# Designing a nanobody against a ribonuclease P protein

The target is the protein component of ribonuclease P from Gammaproteobacteria, part of the enzyme that trims the 5′ ends of precursor tRNAs.

Target sequence: MVSFSFPRQRRLLSAGDFRHVFDQACYKAYCPGLLLLAAPSQTEETRLGFVIGKKHVRLAVNRNRIKRVVRDSFRHHQHDLPPLDIIVLAVKGAANIDTQQLHGQLDKAWRQLCRKAQTKSHQDGQAPKTRNRAAKHQA

The binder is a nanobody, numbered sequentially along its chain rather than by an antibody scheme.

Starting sequence: EVQLVESGGGLVQTGDSLRLSCAASGSDIDLQNAAWFRQAPGKQRELVARVLDDNKVAYADFAKVRFTISRDTAKQTVYLQMSSLRPEDTAVYYCAVWYSGRWYWGQGTQVTVSS

Predicted structure:
Amino acid sequence: MVSFSFPRQRRLLSAGDFRHVFDQACYKAYCPGLLLLAAPSQTEETRLGFVIGKKHVRLAVNRNRIKRVVRDSFRHHQHDLPPLDIIVLAVKGAANIDTQQLHGQLDKAWRQLCRKAQTKSHQDGQAPKTRNRAAKHQA
Amino acid sequence: EVQLVESGGGLVQTGDSLRLSCAASGSDIDLQNAAWFRQAPGKQRELVARVLDDNKVAYADFAKVRFTISRDTAKQTVYLQMSSLRPEDTAVYYCAVWYSGRWYWGQGTQVTVSS
């Protein structure tokens, strides 16, 4: 039985990665207890990092539960986001997060980030079929 | 499919300027989310500059002063103006466009800066 970890390419790892987001953040979204800060990604992929400290969430098991729910929600949305570096920051109220409700709250927050970072050309929600070759695109 | 073709690379000397061009063809994209990346030998590919919706631009720290990204939507072209080039700018430079949930990449153009 294989358990997949959060791959290195999708993580903010260094102090410099986090500083970049704090310095360059141009989008944000809010859930109760969490703030999502986003800057244009410095890589090809959307990356995710956490700042969830003991002062907001005392027990490590609860900090890890929040991180797991956020990562799982991120997997469902990562391809809809243009590439961003995102910090999930615990704020006032983080100790009271209901992880059942968090999934729905995160869905709204990802859509908010996507909307703020998207261009107007995606208003219809679907790219048109290619016009370059009549037989090329049959799927 | 979206196709991207870079041009303008070459061998130059320290202090020189170069302008890279990226011509886009294919789907009805307007280049609203375009970028230049670069990859030096033995390093991971890294962002140089992005142009976002409403003309917001973002630069890597090394590029903020010396490089300028722009686009000409009438020509379906994205540019990278590079000034005051240094040997550490030596890399393959890639044009990229974010469209329909993924990056589309050009073939890359080599920039080599001699001391």
């Amino acid at each position: 039985m294989v358990s997949f970890s959060f791959p290195r390419q999708r993580r903010l790892l260094s102090a410099g990665d986090f500083r970049h987001v704090f310095d360059q953040a141009c989008y944000k979204a809010y859930c109760p207890g969490l703030l999502l800060l986003a800057a244009p990604s410095q890589t090809e992929e959307t990356r995710l990092g956490f700042v969830i400290g003991k002062k907001h969430v005392r027990l490590a098991v609860n900090r890890n539960r929040i991180k797991r729910v956020v990562r799982d929600s991120f997997r469902h949305h990562q391809h809809d986001l243009p590439p961003l570096d995102i910090i999930v920051l615990a704020v006032k109220g983080a100790a009271n997060i209901d992880t059942q409700q968090l999934h729905g709250q995160l869905d709204k927050a990802w859509r908010q980030l996507c909307r703020k970072a998207q261009t107007k050309s995606h208003q219809d929600g679907q790219a048109p079929k290619t016009r370059n070759r009549a037989a090329k695109h049959q799927a | 499919e979206v196709q991207l073709v870079e041009s303008g690379g070459g061998l130059v000397q320290t202090g020189d300027s170069l302008r890279l061009s990226c011509a886009a063809s294919g789907s009805d994209i307007d280049l609203q989310n375009a970028a230049w990346f670069r990859q030096a030998p033995g390093k991971q590919r890294e962002l140089v500059a992005r142009v976002l919706d409403d003309n917001k631009v973002a630069y890597a720290d090394f590029a903020k002063v010396r490089f300028t990204i722009s686009r000409d939507t009438a020509k379906q072209t994205v540019y990278l103006q590079m000034s005051s080039l240094r040997p550490e700018d030596t890399a393959v430079y890639y044009c990229a466009v974010w469209y329909s949930g993924r990056w589309y990449w050009g073939q890359g153009t080599q920039v080599t800066v001699s001391s």

The site includes target residues P40 to E44, L81 to P83, and T119 and K120. Initially, the binder's R50, L52 and A58 rest on P40, its W98 covers L81 to P83, and its R45 forms a salt bridge with E44.

Structures and binding effects here all come from a model that predicts and rates interfaces, so nothing is measured. Each variant is compared with the parent sequence, the best design up to that point.

## R to L at position 50, D to S at position 53

What happens when CDR2 gives up these two charges?

Result: The pair is predicted to destabilize the complex. In the parent sequence, R50 lies against target P40 and hydrogen bonds to the P83 backbone, while D53 touches target T119. Leucine's side chain cannot make that bond, a possible cause, but the variant has no reliable pose to inspect. Neither replacement is kept.

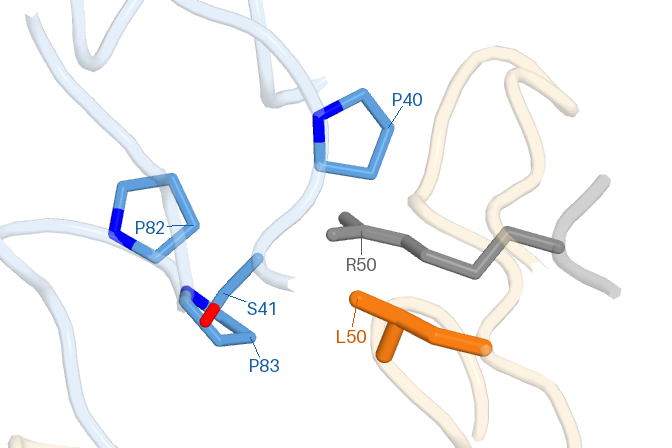
R to L at position 50 near target P40, S41, P82 and P83, with the old side chain gray, the new one orange and target residues blue. The close-ups each come from a single predicted structure, whose polar contacts are dashed; the text follows the consensus of the predictions, so the two can differ.

## N to K at position 33, D to N at position 53

How does the binder fare with lysine in CDR1 and a neutral amide in CDR2?

Result: This variant is predicted to destabilize the complex strongly. Binder N33 only grazes target P82 and A117, and D53 rests on target T119. A long, positive lysine may sit poorly near the target's K116 and K120, but the variant cannot be placed with confidence and the two effects cannot be separated. Both are dropped.

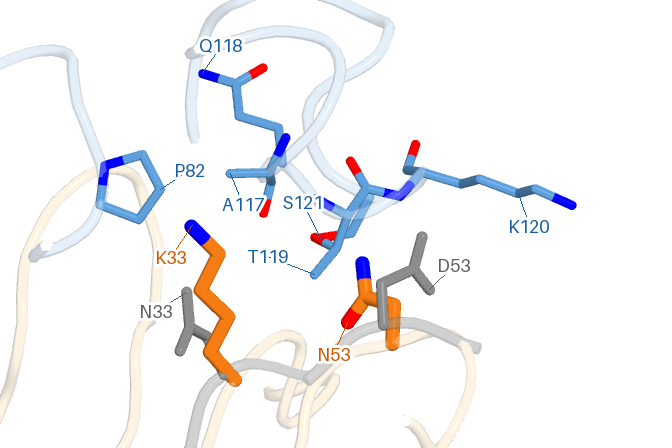
N to K at position 33 and D to N at position 53, laid onto the parent's pose near target P82 and A117 to S121.

## D to W at position 28, W to D at position 98

What if CDR1 gains a tryptophan while CDR3 trades one for aspartate?

Result: Together they are predicted to destabilize the complex severely. Binder D28 has no lasting target contact, whereas W98 covers target L81, P82 and P83. A small charged group is a poor substitute on that nonpolar surface, making position 98 the likelier cause, though it is not tested alone and no dependable pose emerges. The parent sequence stays.

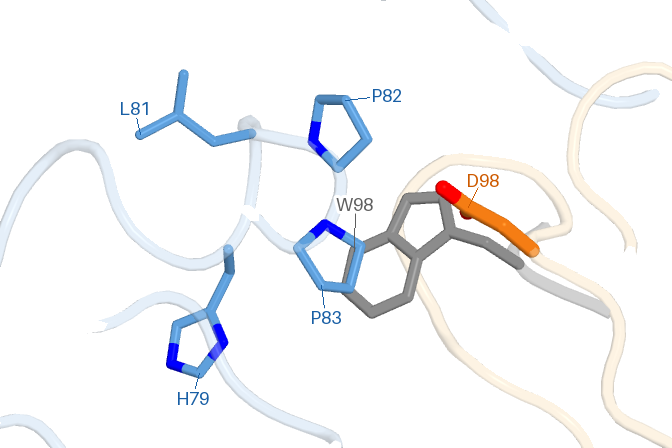
W to D at position 98, laid onto the parent's pose beside target H79, L81, P82 and P83.

## D to G at position 53

What does removing this CDR2 side chain do?

Result: The replacement is predicted to stabilize the complex greatly. Where D53 presses on target T119, glycine merely brushes it, and the binder shifts. Its D30 gains a salt bridge with target K120, L52 reaches target Y27, and D54 hydrogen bonds to that tyrosine. Glycine's small size and backbone freedom probably let the loop settle where its neighbours can engage. G53 joins the parent sequence.

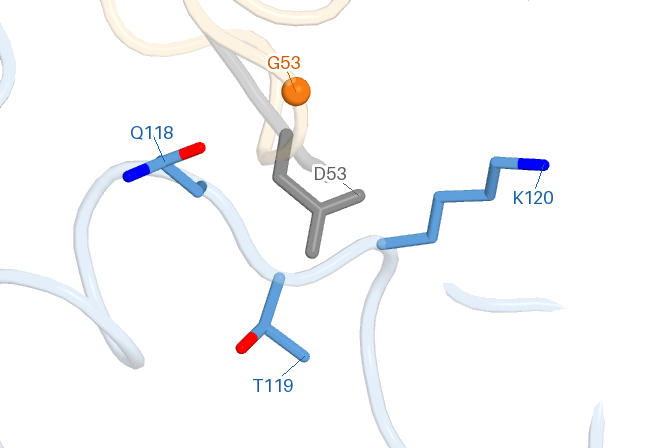
D to G at position 53, with target Q118, T119 and K120.

## A to L at position 58

Does a larger aliphatic side chain matter at this CDR2 position?

Result: It is predicted to leave the stability of the complex about the same. Alanine touches target P40, while leucine also reaches H20 and Q42 in a shifted pose. The contacts do not explain why the wider reach brings no gain. The parent sequence retains A58.

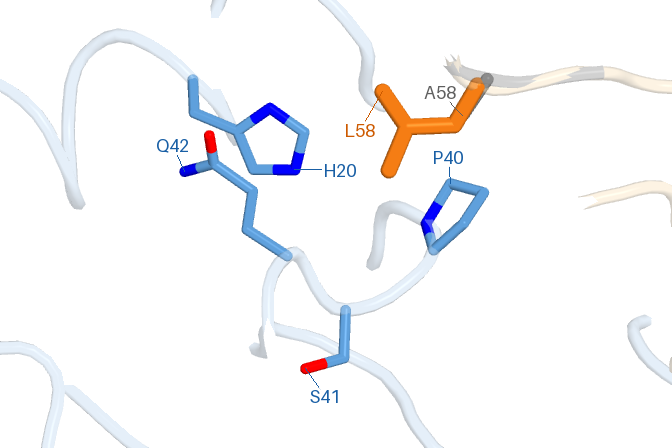
A to L at position 58, with the old binder laid onto the new pose beside target H20, P40, S41 and Q42.

## A to Y at position 58, Y to W at position 59

How do two bulkier, aromatic side chains behave side by side in CDR2?

Result: The combination is predicted to destabilize the complex sharply. Y58 extends beyond target P40 to H20 and Q24, but the pose moves. The hydrogen bond from the binder's backbone at position 59 to target Q42 disappears, and W59 finds no stable contact. The added bulk may displace this segment, though either replacement could be responsible. Neither is carried forward.

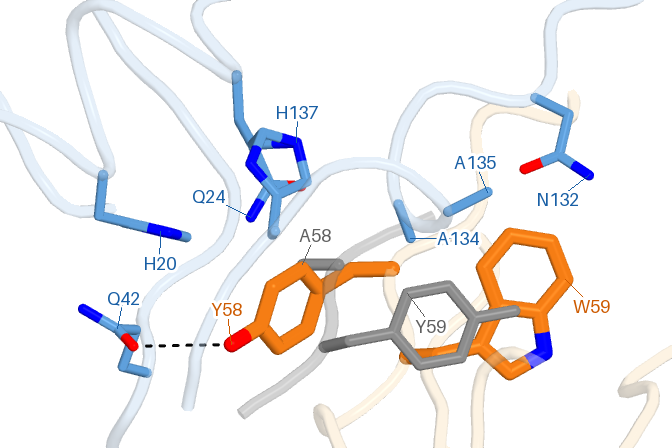
A to Y at position 58 and Y to W at position 59, with target residues including H20, Q24 and Q42.

## D to T at position 54

What follows when this CDR2 aspartate becomes a neutral, branched residue?

Result: Threonine is predicted to destabilize the complex. D54 lies against target Y27 and hydrogen bonds to it, whereas T54 holds no consistent contact. The binder shifts, and its D30 loses the salt bridge to target K120. A carboxylate is a good acceptor for a tyrosine hydroxyl, so this pairing probably helps position the loop. D54 stays.

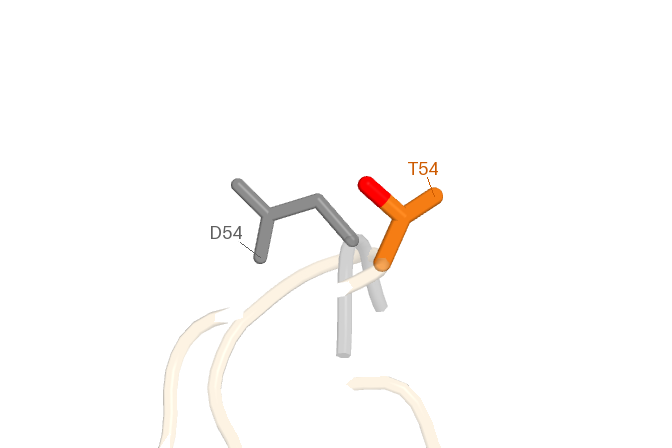
D to T at position 54, with the old binder laid onto the new pose and no target residue near enough to draw.

## G to L at position 53, D to N at position 54

What is the effect of leucine and asparagine at these adjacent CDR2 positions?

Result: The two are predicted to destabilize the complex. L53 meets target Q118, in place of glycine's faint contact with T119, while N54 lets go of target Y27. As the pose changes, binder L52 also leaves Y27 and binder D30 parts from target K120. This resembles the threonine variant, so losing aspartate may suffice, although leucine could contribute. Both are discarded.

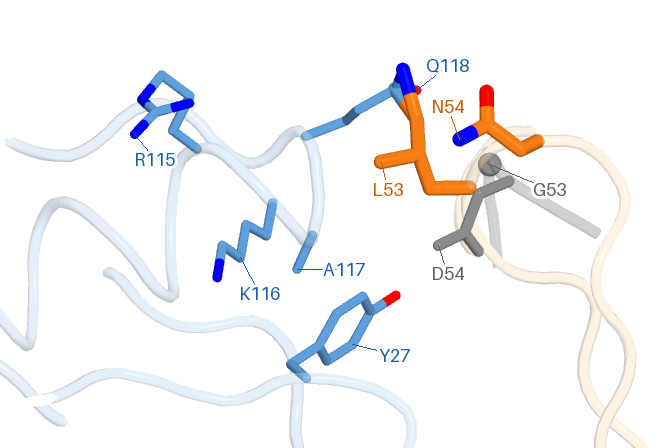
G to L at position 53 and D to N at position 54, with target Y27 and R115 to Q118.

## R to K at position 50, D to N at position 54

How do two chemically conservative replacements in CDR2 fare together?

Result: They are predicted to destabilize the complex substantially. In the parent sequence, R50 contacts target P40 and P83 and bonds to the P83 backbone, while D54 holds target Y27. Lysine keeps the charge but lacks arginine's flat guanidinium group, and asparagine is a weaker acceptor than aspartate. Both anchors may suffer, but the variant's pose is too uncertain to tell. The parent sequence is unchanged.

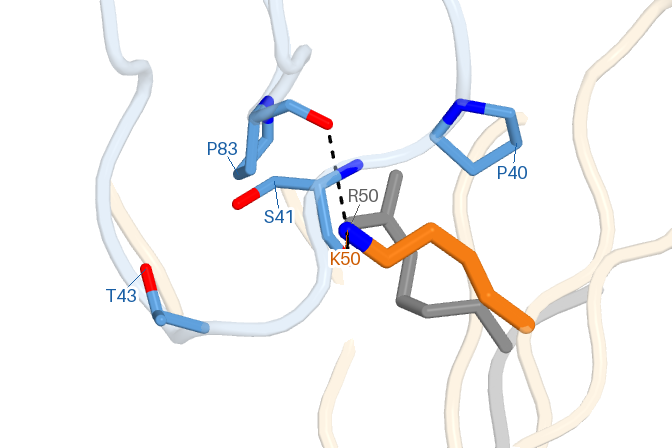
R to K at position 50, with target P40, S41, T43 and P83.

## Q to S at position 32, R to S at position 50

What happens when a CDR1 and a CDR2 side chain both shrink to serine?

Result: This pair is predicted to destabilize the complex. In a shifted pose, S32 only skims target K120, which Q32 rests against. S50 hardly reaches target P40 and loses arginine's packing and hydrogen bond at P83. Serine seems too short to maintain these contacts, though each position's share is unknown. Neither replacement is retained.

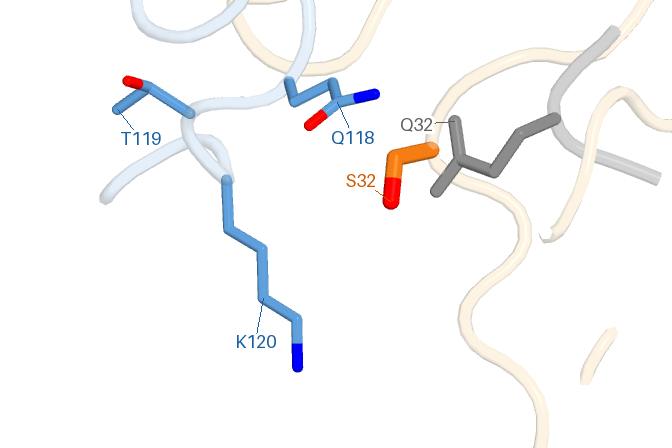
Q to S at position 32, with target Q118, T119 and K120.

## R to Y at position 50, A to L at position 58

What do tyrosine and leucine do together in CDR2?

Result: The variant is predicted to stabilize the complex. Y50 preserves arginine's contacts with target P40 and P83, including the hydrogen bond to the P83 backbone. L58 again adds target H20 and Q42, and binder G53 gains a backbone-to-backbone hydrogen bond with target A117.

Leucine alone makes no clear difference in this same parent sequence, which points to tyrosine, by itself or in concert with leucine. Its ring plausibly suits the prolines while its hydroxyl serves as the hydrogen bond donor. Both replacements are carried forward.

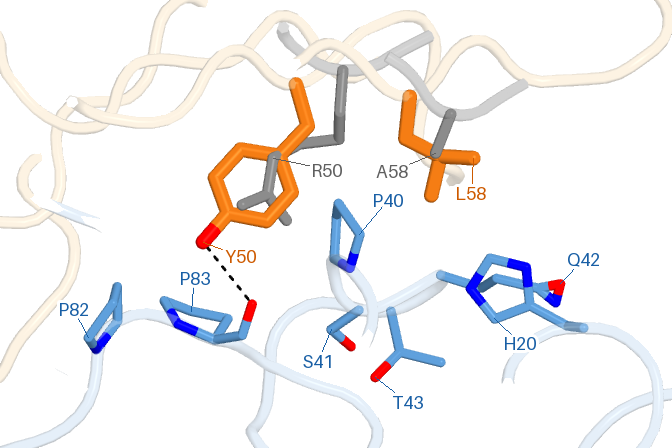
R to Y at position 50 and A to L at position 58, with target H20, P40 to T43, P82 and P83.

## L to Y at position 52, G to H at position 53

How does CDR2 respond to rings at these neighbouring positions?

Result: They are predicted to destabilize the complex considerably. In the parent sequence, L52 sits against target Y27 and P40, and the G53 backbone bonds to target A117. Larger side chains may crowd this close approach, but without a trustworthy pose that remains an inference. L52 and G53 stay.

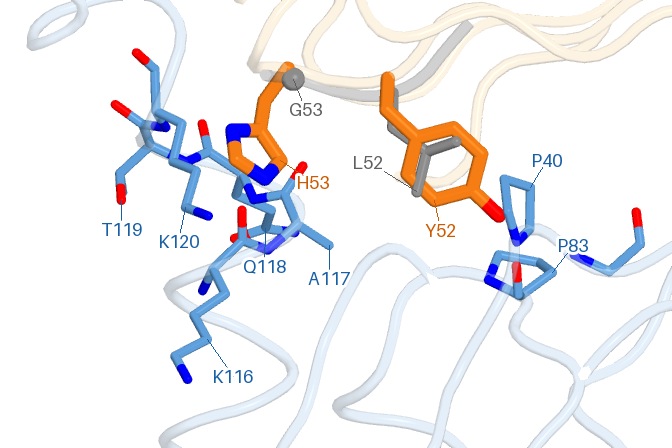
L to Y at position 52 and G to H at position 53, laid onto the parent's pose near target P40, P83 and K116 to K120.

## Y to D at position 50, G to L at position 53

What comes of placing aspartate and leucine at these CDR2 positions?

Result: The model predicts that they strongly destabilize the complex. Aspartate lacks the ring that Y50 lays on target P40 and P83, and its carboxylate cannot donate a hydrogen bond to the P83 backbone. Leucine could also obstruct the backbone pairing of binder position 53 with target A117. No convincing pose is available to check either idea, and both replacements are dropped.

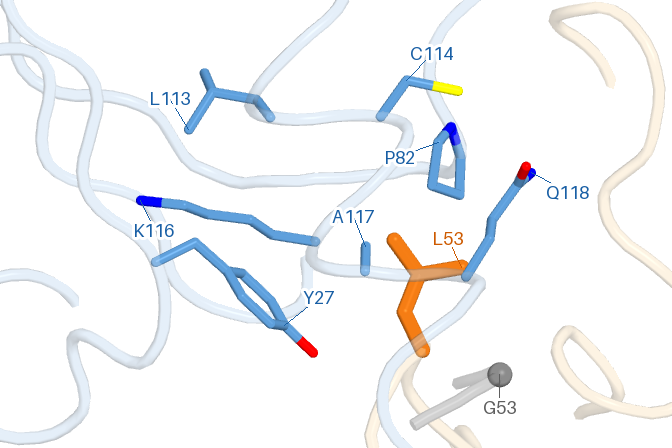
G to L at position 53, laid onto the parent's pose among target residues including Y27, P82 and A117.

## Q to N at position 32, Y to Q at position 99

What about a shorter amide in CDR1 combined with glutamine in CDR3?

Result: These replacements are predicted to stabilize the complex. Q32 by now rests on target Q118, and N32 touches it only lightly, while neighbouring binder N33 gains a hydrogen bond to it. The shorter side chain may leave room for that bond. Position 99 has no persistent target contact before or after, but an indirect effect remains possible, so neither replacement can take sole credit. Both enter the parent sequence.

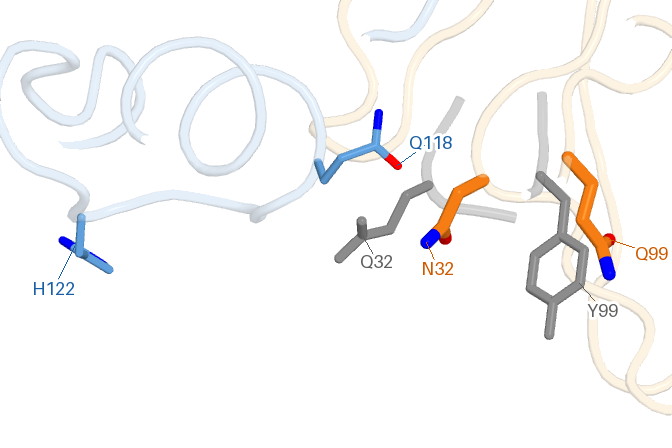
Q to N at position 32 and Y to Q at position 99, with target Q118 and H122.

## L to Q at position 52, L to Y at position 58

What if two CDR2 leucines give way to side chains that can hydrogen bond?

Result: The exchange is predicted to destabilize the complex markedly. Q52 bonds to target Y27 but gives up leucine's contacts with P40 and P82. Y58 bonds to target H20 and reaches Q24, but leaves Q42. The pose shifts, breaking the hydrogen bonds from binder N33, Y50 and D54 to target Q118, the P83 backbone and Y27, respectively. The new bonds apparently cannot repay those losses, and both leucines stay.

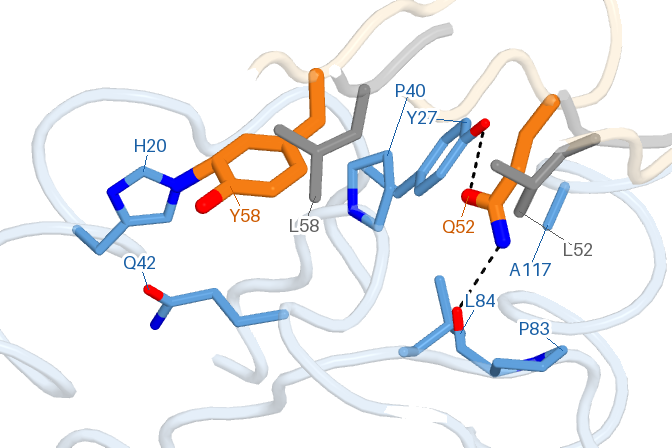
L to Q at position 52 and L to Y at position 58, with target residues including H20, Y27, P40 and Q42.

## The final design

The best design carries Q to N at position 32, R to Y at position 50, D to G at position 53, A to L at position 58 and Y to Q at position 99. Its interface is modelled with confidence, and it is predicted to form a far more stable complex than the starting design.

Final sequence: EVQLVESGGGLVQTGDSLRLSCAASGSDIDLNNAAWFRQAPGKQRELVAYVLGDNKVLYADFAKVRFTISRDTAKQTVYLQMSSLRPEDTAVYYCAVWQSGRWYWGQGTQVTVSS

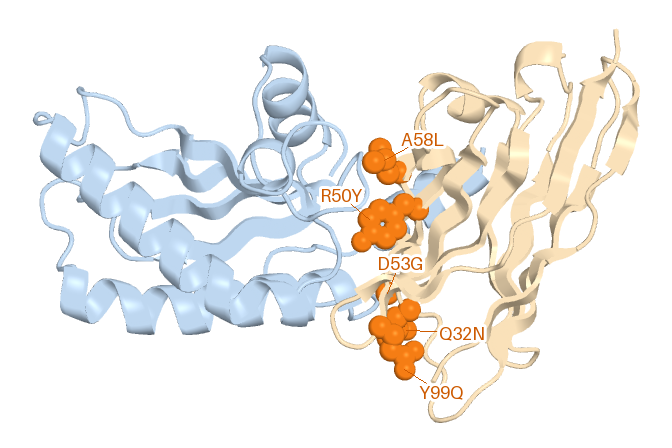
The whole final complex, with the target pale blue, the binder pale orange and the side chains that differ from the start as orange spheres.

## What this target wants from a binder

The predictions favor aromatic and aliphatic cover for the target's prolines. Binder Y50 spans P40 and P83 while bonding to the P83 backbone, L52 touches Y27, P40 and P82, and W98 covers L81 to P83. Leucine at position 58 fits against target H20, P40 and Q42, though it gives no predicted gain alone.

They also favor glycine at binder position 53 and aspartate at 54, whose backbones pair with target A117 while the aspartate holds target Y27. Binder N33 supplies an amide for target Q118, in the variant carrying N32 and Q99. Binder F37, R45, W103 and W105 surround target E44, and L47 meets target Q42, but these positions are never varied.

The predictions argue against removing the carboxylate at binder position 54 or restoring one at 53. Other warnings come only from paired replacements: bulk at 53, tyrosine or glutamine at 52, tyrosine at 58, aspartate at 98, and leucine, lysine, serine or aspartate at 50. Overall, they favor side chains that preserve the surrounding hydrogen bonds over those that simply add contacts of their own.